Researcher: The target is a stress-response A/B barrel domain-containing protein from Rhodobacterales, and the binder is a nanobody.

Target sequence: MLRHIVLISFKAEATAAQRDAWRVAVTDMCETSSEVLSFTLGDNIGRGPNHQDSALVADFRDVAAFRRYIASAAHLEYVENHARHVVETIAAIQHEH

Starting nanobody: EVQLVESGGGLVQPGGSLTLSCAASGSIDDDYVMAWYRQAPGKKRELVAGIIGVTNTHYMDSVKGRFTISRDNAKNSVYLQMNSLRAEDTAVYYCAAREIFEGSFDYYWGQGTLVTVSS

Predicted complex (target, then binder):
Amino acid sequence: MLRHIVLISFKAEATAAQRDAWRVAVTDMCETSSEVLSFTLGDNIGRGPNHQDSALVADFRDVAAFRRYIASAAHLEYVENHARHVVETIAAIQHEH
Amino acid sequence: EVQLVESGGGLVQPGGSLTLSCAASGSIDDDYVMAWYRQAPGKKRELVAGIIGVTNTHYMDSVKGRFTISRDNAKNSVYLQMNSLRAEDTAVYYCAAREIFEGSFDYYWGQGTLVTVSS
């Protein structure tokens, strides 16, 4: 099983409404995708200087399932309509568990 | 770093065809999303078609069945075959690339190639 972990920071100009829409879009995409076995999405509550704004943890069967998810129409639409306007940076890791 | 150069734009009659080409500098591989965007005068830049790897394609609804995106890794190039062109397809077309594992959702952009569909 593949665990995909994403830390994101928001663009300074992203409004609260845009950030909320981003959370809804990520949640809807993960809930409706047949490739996502389980996920959590949460906002940072820490105060460290290196803490990012939000985190997604999503589980996939394998790397092939993850690549189908990334290449899906839903994911491309999510990027076009939300992520590329709201997300400043991503840090990601994948591991087996 | 990726640099992108579009070619193949021009003037074409309604119902005609064009092939746009995008040559990439630097190595592009299966971990890149390659895309064509277009921007008509007075409108926002919009996604036309995208491809990841060589088989996973996506199209905006208004171009489905008329446009085909393809990729040639040996030539480090991406193509947009545009058939049954209409006046509303008139725009500057941009090639774009994004590595799916990069630290942002930002694209590299080409400078654009103009497509004019007019009788």

Where is the site?

Modeller: It is mostly helical, spanning target F66 to R84, with an adjoining strand that carries I90. All structures and outcomes here are predictions, untested by experiment. Numbering runs sequentially along each chain, with no antibody scheme.

CDR1 meets target R67, CDR2 lies between target A71 and E77, and the framework touches target E80. CDR3 covers target F66, I70 and a largely hydrophobic patch between V79 and I90. Each round mutates the parent sequence, the best nanobody so far.

Researcher: The first round is H58Y+E102L+F105D. Binder H58 touches target A73, L76 and E77, E102 grazes target I90, and F105 covers the target's patch of V79, A83, R84, V87 and I90. What happens?

Modeller: Predicted binding is weaker, so the parent sequence stays. There is no reliable pose to inspect. Placing a charged aspartate on a hydrophobic patch is a plausible cause, though the other mutations could contribute.

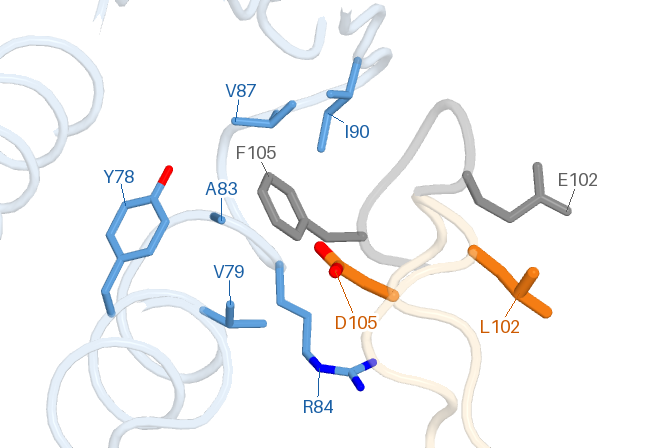
F105D and E102L near target V79, A83 and I90, with old side chains gray, new ones orange and target residues blue. Only one of the repeated predictions is pictured each time, with dashes for its possible hydrogen bonds; some don't hold up in repeat predictions, and the text doesn't count them.

Researcher: What about F101Y+F105Y? Binder F101 rests against target F66, and F105 is on that patch.

Modeller: The pair is predicted to be tolerated, with no gain, and is not kept. Both tyrosines retain the phenylalanines' partners, suggesting room for their hydroxyls. Elsewhere, binder Y107 picks up target V79, while binder Y37 loses its hydrogen bond to target E80.

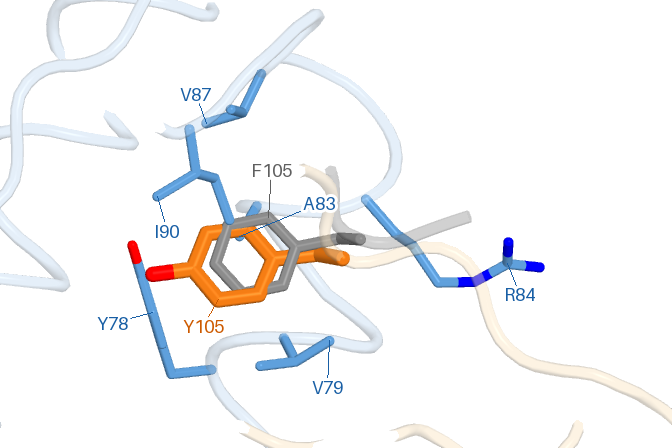
F105Y beside target V79, A83, R84 and I90.

Researcher: And R98F+G103L? Binder R98 skims target V79, and G103 makes a backbone-to-backbone hydrogen bond with target I90.

Modeller: This scores below the parent sequence and is dropped. The nanobody cannot be placed with confidence. Either bulky replacement might disturb the shape of CDR3, but that is a guess.

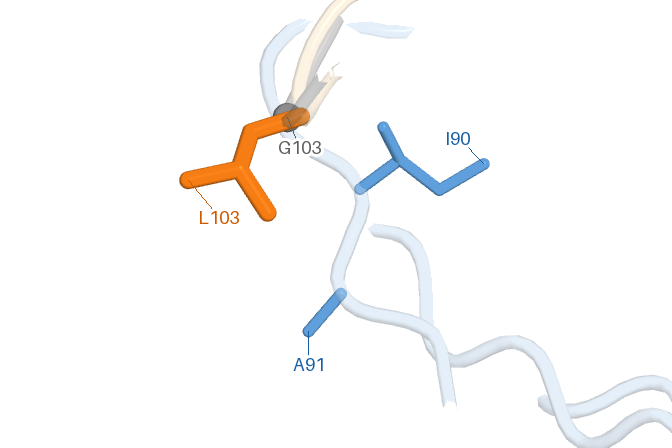
G103L near target I90 and A91.

Researcher: Next is I52L+F101Y. Binder I52 contacts target A71, and F101 contacts target F66.

Modeller: Computed binding goes up, and this becomes the parent sequence. L52 touches target R67 as well as A71, and Y101 stays on target F66. Leucine's shape may better fit the nonpolar stem of the arginine, though neither mutation is tested alone. The gain comes despite binder Y37 losing its hydrogen bond and binder R45 approaching the like-charged target R84.

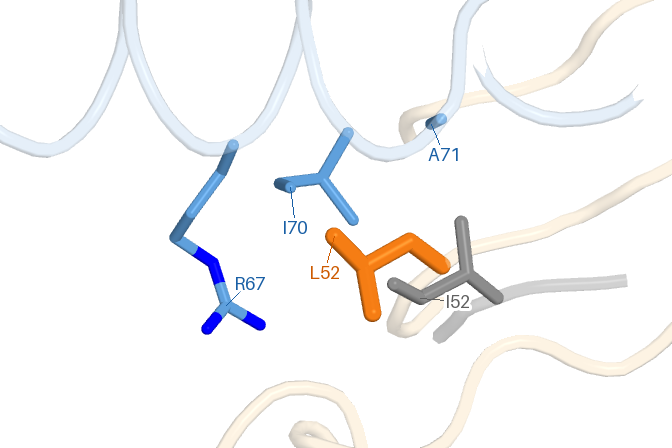
I52L beside target R67, I70 and A71.

Researcher: How does L52D+R98T+F105M fare? Binder L52 lies on target R67 and A71, R98 brushes target H75 and V79, and F105 covers the patch.

Modeller: It is predicted to be severely damaging and is discarded. No dependable pose emerges. Losing both the leucine's nonpolar surface and the aromatic ring could explain the drop.

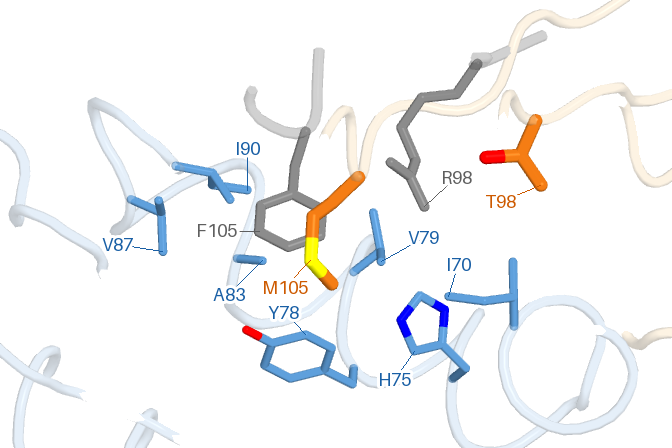
F105M and R98T near target H75, V79 and I90.

Researcher: Then comes H58T+G103P+F105Y. Binder H58 now touches target S72, G103 bonds to the backbone of target I90, and F105 is still on the patch.

Modeller: Predicted binding is stronger, and all three are carried forward. T58 keeps target S72 and adds a hydrogen bond to the backbone of A73. P103 and Y105 preserve the earlier contacts, and binder R45 gains a salt bridge with target E80. The new polar interactions may help, as may a loop stiffened by proline, but their effects cannot be separated.

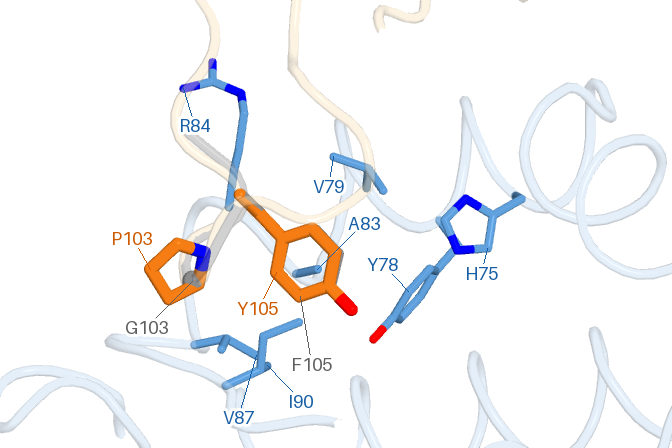
F105Y and G103P near target V79, R84 and I90.

Researcher: What of I100W+Y101L? Binder I100 sits against target I70, and Y101 against target F66.

Modeller: Computed binding falls sharply, so the parent sequence stands. W100 reaches both target residues, but L101 has no stable partner, and binder D31 loses its salt bridge to target R67. A ring at 100 apparently cannot stand in for the ring at 101.

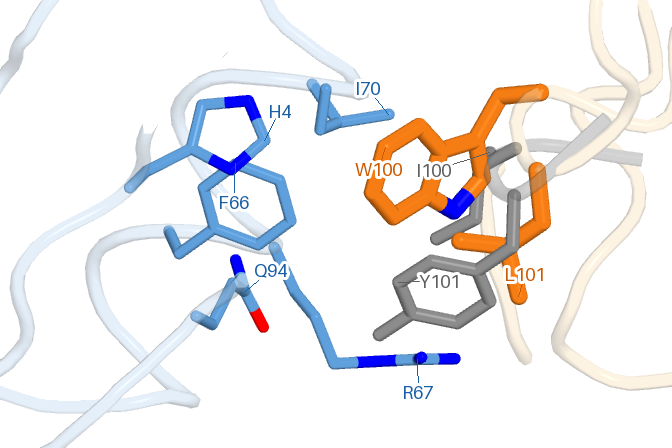
I100W and Y101L near target F66, R67 and I70.

Researcher: And N56I+E102S+S104T? These binder residues make only glancing contact: N56 with target R67, R68 and A71, E102 with target I90, and S104 with target E88.

Modeller: That scores above the parent sequence and replaces it. I56 settles against target R67 and R68, while S102 and T104 remain peripheral. The likeliest contribution is isoleucine covering the arginines' hydrocarbon stems, although the other mutations may matter too.

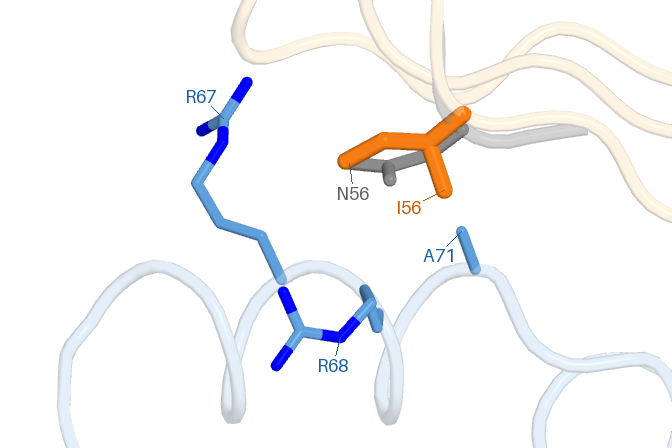
N56I beside target R67, R68 and A71.

Researcher: Consider D30E+Y101W+Y105N. The backbone of binder D30 hydrogen-bonds to target R67, Y101 meets target F66, and Y105 spans the patch.

Modeller: The combination is expected to hurt and is left behind. E30 keeps the bond and W101 adds target Q94, but N105 holds only target A83. A small polar side chain probably leaves too much of the patch uncovered.

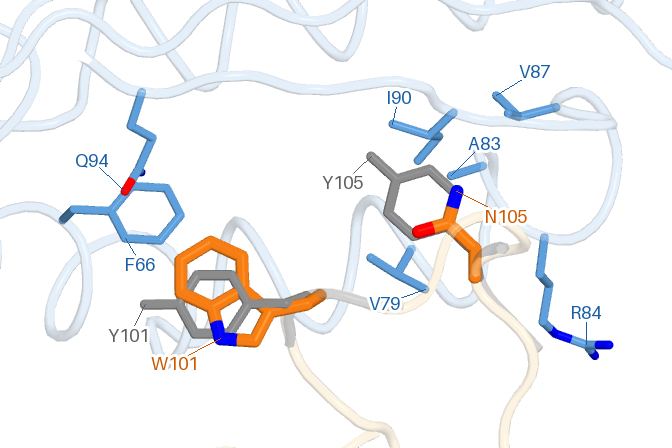
Y105N and Y101W near target F66, A83 and Q94.

Researcher: What about I100V+Y105V, at the binder's contacts with target I70 and the patch?

Modeller: Predicted binding is weaker, and neither is kept. V100 still meets target I70, whereas V105 reaches only target A83 and R84. This suggests that position 105 needs reach as well as hydrophobicity.

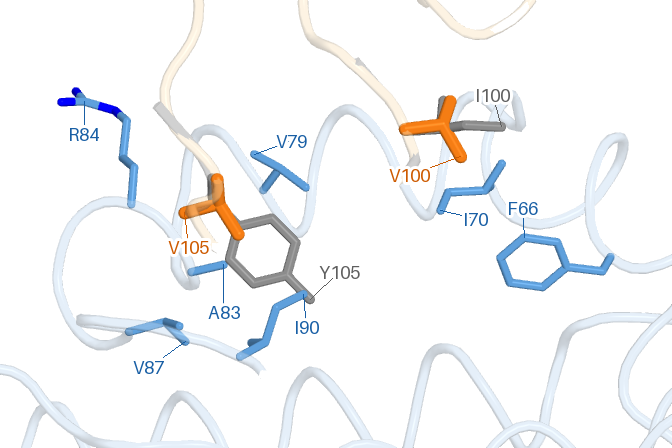
Y105V and I100V near target I70, A83 and R84.

Researcher: Next is D30N+T58V+Y107F. Binder D30 bonds to target R67, T58 engages target S72 and A73, and Y107 leans on target V79.

Modeller: Computed binding is about level, so the parent sequence stays. N30 keeps the backbone bond, which needs no charge, and F107 keeps target V79. V58 trades the hydrogen bond for nonpolar contact with target A73, so that bond seems replaceable.

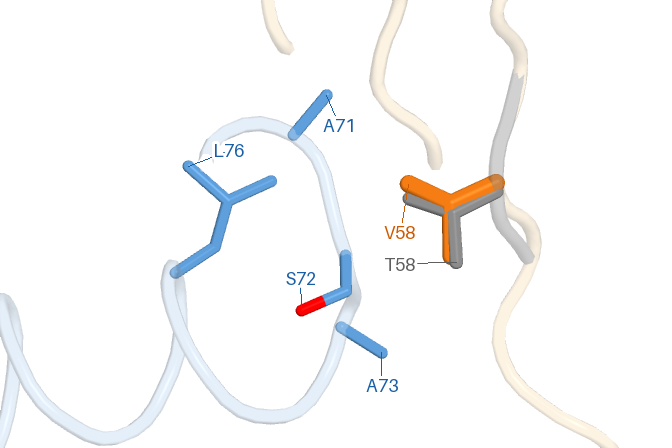
T58V beside target S72 and A73.

Researcher: And V33K+Y105F? Binder V33 touches target L76, and Y105 covers the patch.

Modeller: This pair scores below the parent sequence and is set aside. F105 retains the patch, and K33 keeps target L76 while hydrogen-bonding to the backbone of target I70. Binder L47 loses target E77. Lysine is the likelier culprit, since partly burying a charge can cost more than a hydrogen bond repays.

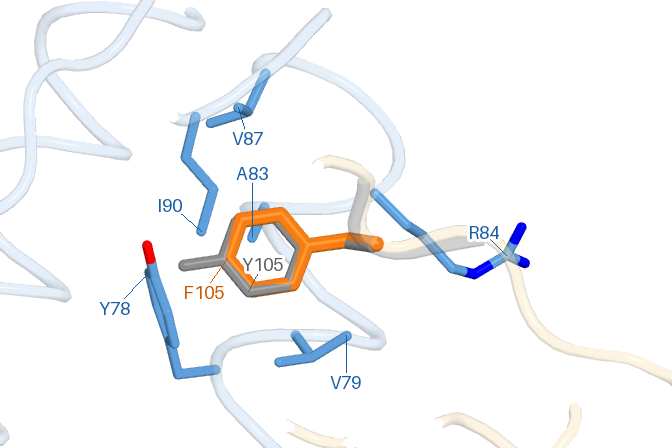
Y105F beside target V79, A83, V87 and I90.

Researcher: How about I100F+Y101V? The binder's current residues there contact target I70 and F66, respectively.

Modeller: Predicted binding is much weaker, and the pair is dropped. F100 touches both, but V101 makes no lasting contact. As with I100W+Y101L, the cause could be the missing ring at 101, extra bulk at 100, or both.

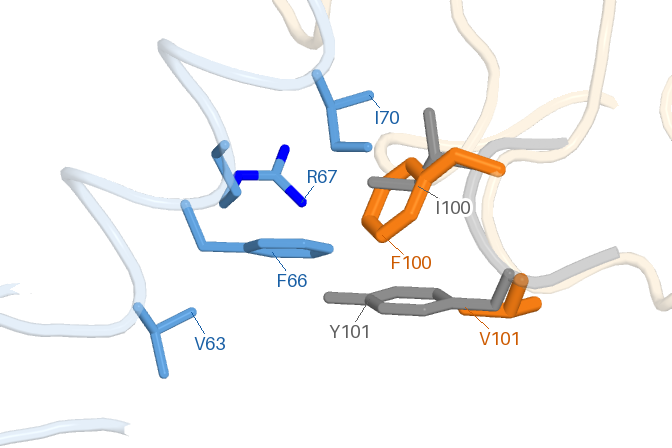
I100F and Y101V near target F66 and I70.

Researcher: Then there is T58N+P103S+Y107M. Binder T58 and P103 bond to the backbones of target A73 and I90, respectively, and Y107 rests on target V79.

Modeller: These are predicted to be tolerated, without displacing the parent sequence. N58 bonds to the backbone of target A71 instead, S103 preserves the strand bond, and M107 only grazes target V79. All three positions appear to allow some variety.

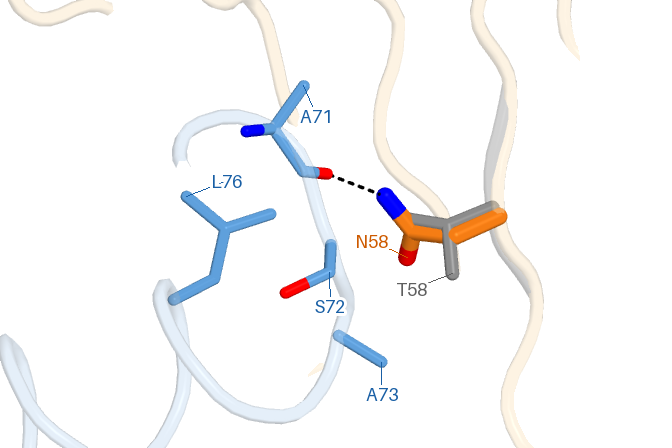
T58N beside target A71, S72 and A73.

Researcher: What does E99H+Y107F do? Binder E99 has no consistent partner on the target, and Y107 touches target V79.

Modeller: It is predicted to be advantageous and becomes the parent sequence. H99 also lacks a partner, F107 stays on target V79, and binder Y105 loses target R84. These contacts do not explain the gain.

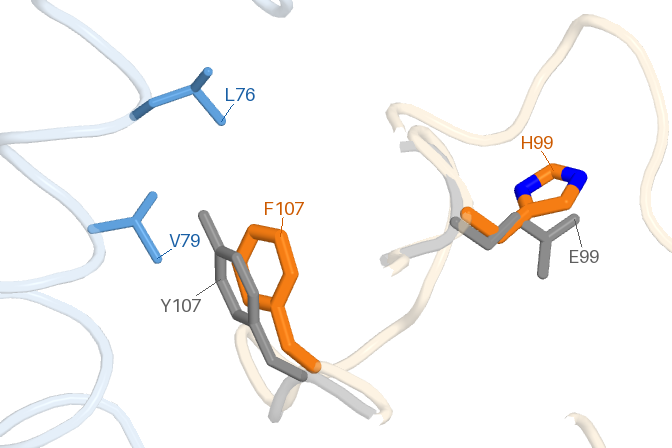
Y107F and E99H with target L76 and V79.

Researcher: And V33L+L52N+I100L? Binder V33 meets target L76, L52 meets target R67 and A71, and I100 meets target I70.

Modeller: This scores far below the parent sequence and is discarded. L33 adds target A71, N52 hydrogen-bonds to target R67, and L100 keeps target I70. However, binder Y101 loses target F66, and binder M60 loses target E77. The new bonds probably cannot make up for the disrupted packing.

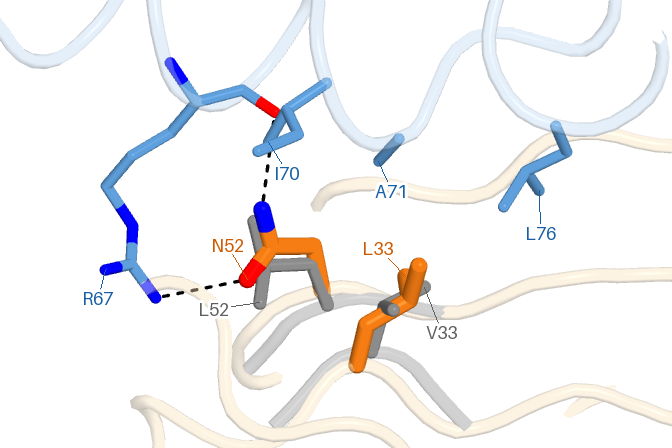
L52N and V33L near target R67, A71 and L76.

Researcher: What about M34V+H99D+P103S? Binder M34 and H99 have no regular target contact, and P103 bonds to target I90.

Modeller: Computed binding hardly changes, and the parent sequence is retained. V34 and D99 still lack partners, and S103 keeps the backbone bond. Neither histidine at 99 nor proline at 103 looks essential.

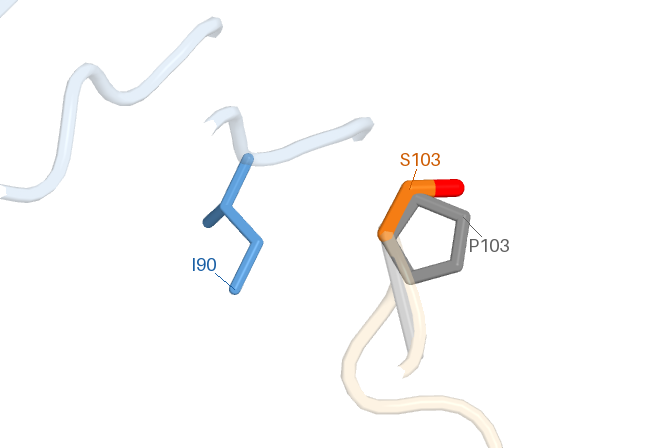
P103S beside target I90.

Researcher: And T58V+Y105F? Binder T58 engages target S72 and A73, and Y105 covers target V79, A83, V87 and I90.

Modeller: It scores about level with the parent sequence and is not adopted. V58 rests on target A73 without the hydrogen bond, while F105 keeps the patch and adds target Y78. The ring seems to matter more than its hydroxyl.

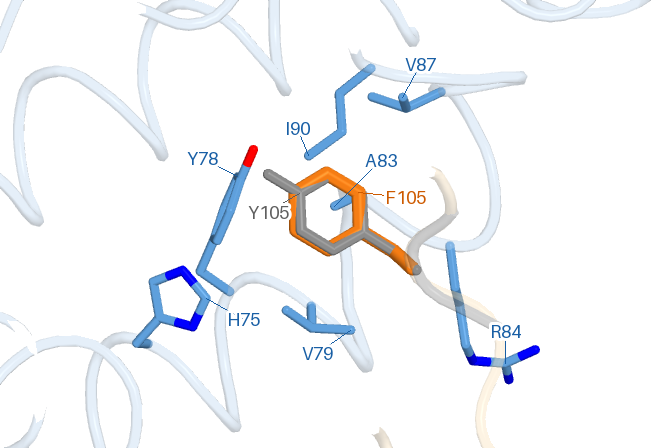
Y105F beside target Y78, V79, A83 and I90.

Researcher: Which design is best overall?

Modeller: The one carrying I52L+N56I+H58T+E99H+F101Y+E102S+G103P+S104T+F105Y+Y107F. Its predicted binding is far stronger than the starting nanobody's, and its interface is modelled with confidence.

Final sequence: EVQLVESGGGLVQPGGSLTLSCAASGSIDDDYVMAWYRQAPGKKRELVAGILGVTITTYMDSVKGRFTISRDNAKNSVYLQMNSLRAEDTAVYYCAARHIYSPTYDFYWGQGTLVTVSS

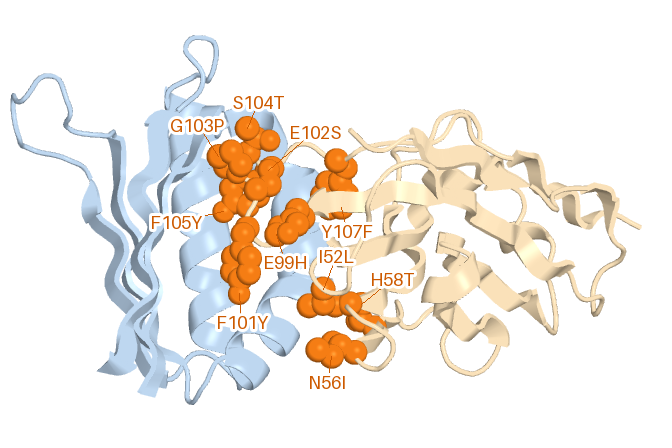
The whole final complex, with the target pale blue, the binder pale orange and side chains that differ from the start as orange spheres.

Researcher: What does this target want from a binder?

Modeller: The mutations come in groups, so individual preferences are inferences. The predictions favor two aromatic anchors in CDR3: phenylalanine or tyrosine at 101 against target F66, and either at 105 across target V79, A83, V87 and I90. They also favor keeping binder I100 on target I70 and V33 on target L76, with aliphatic L52 and I56 along target R67, R68 and A71.

Around that core, the best model has salt bridges from binder D31 to target R67 and from binder R45 to target E80, with binder F107 on target V79. The backbone bond from binder position 103 to target I90 survives with glycine, proline or serine, and binder position 58 accepts threonine, valine or asparagine.

The predictions disfavor combinations that remove the ring at binder position 101 or 105, shift it from 101 to 100, make 52 polar, or put lysine at 33 or leucine at 103. Extra hydrogen bonds are not expected to compensate for a dislodged aromatic anchor.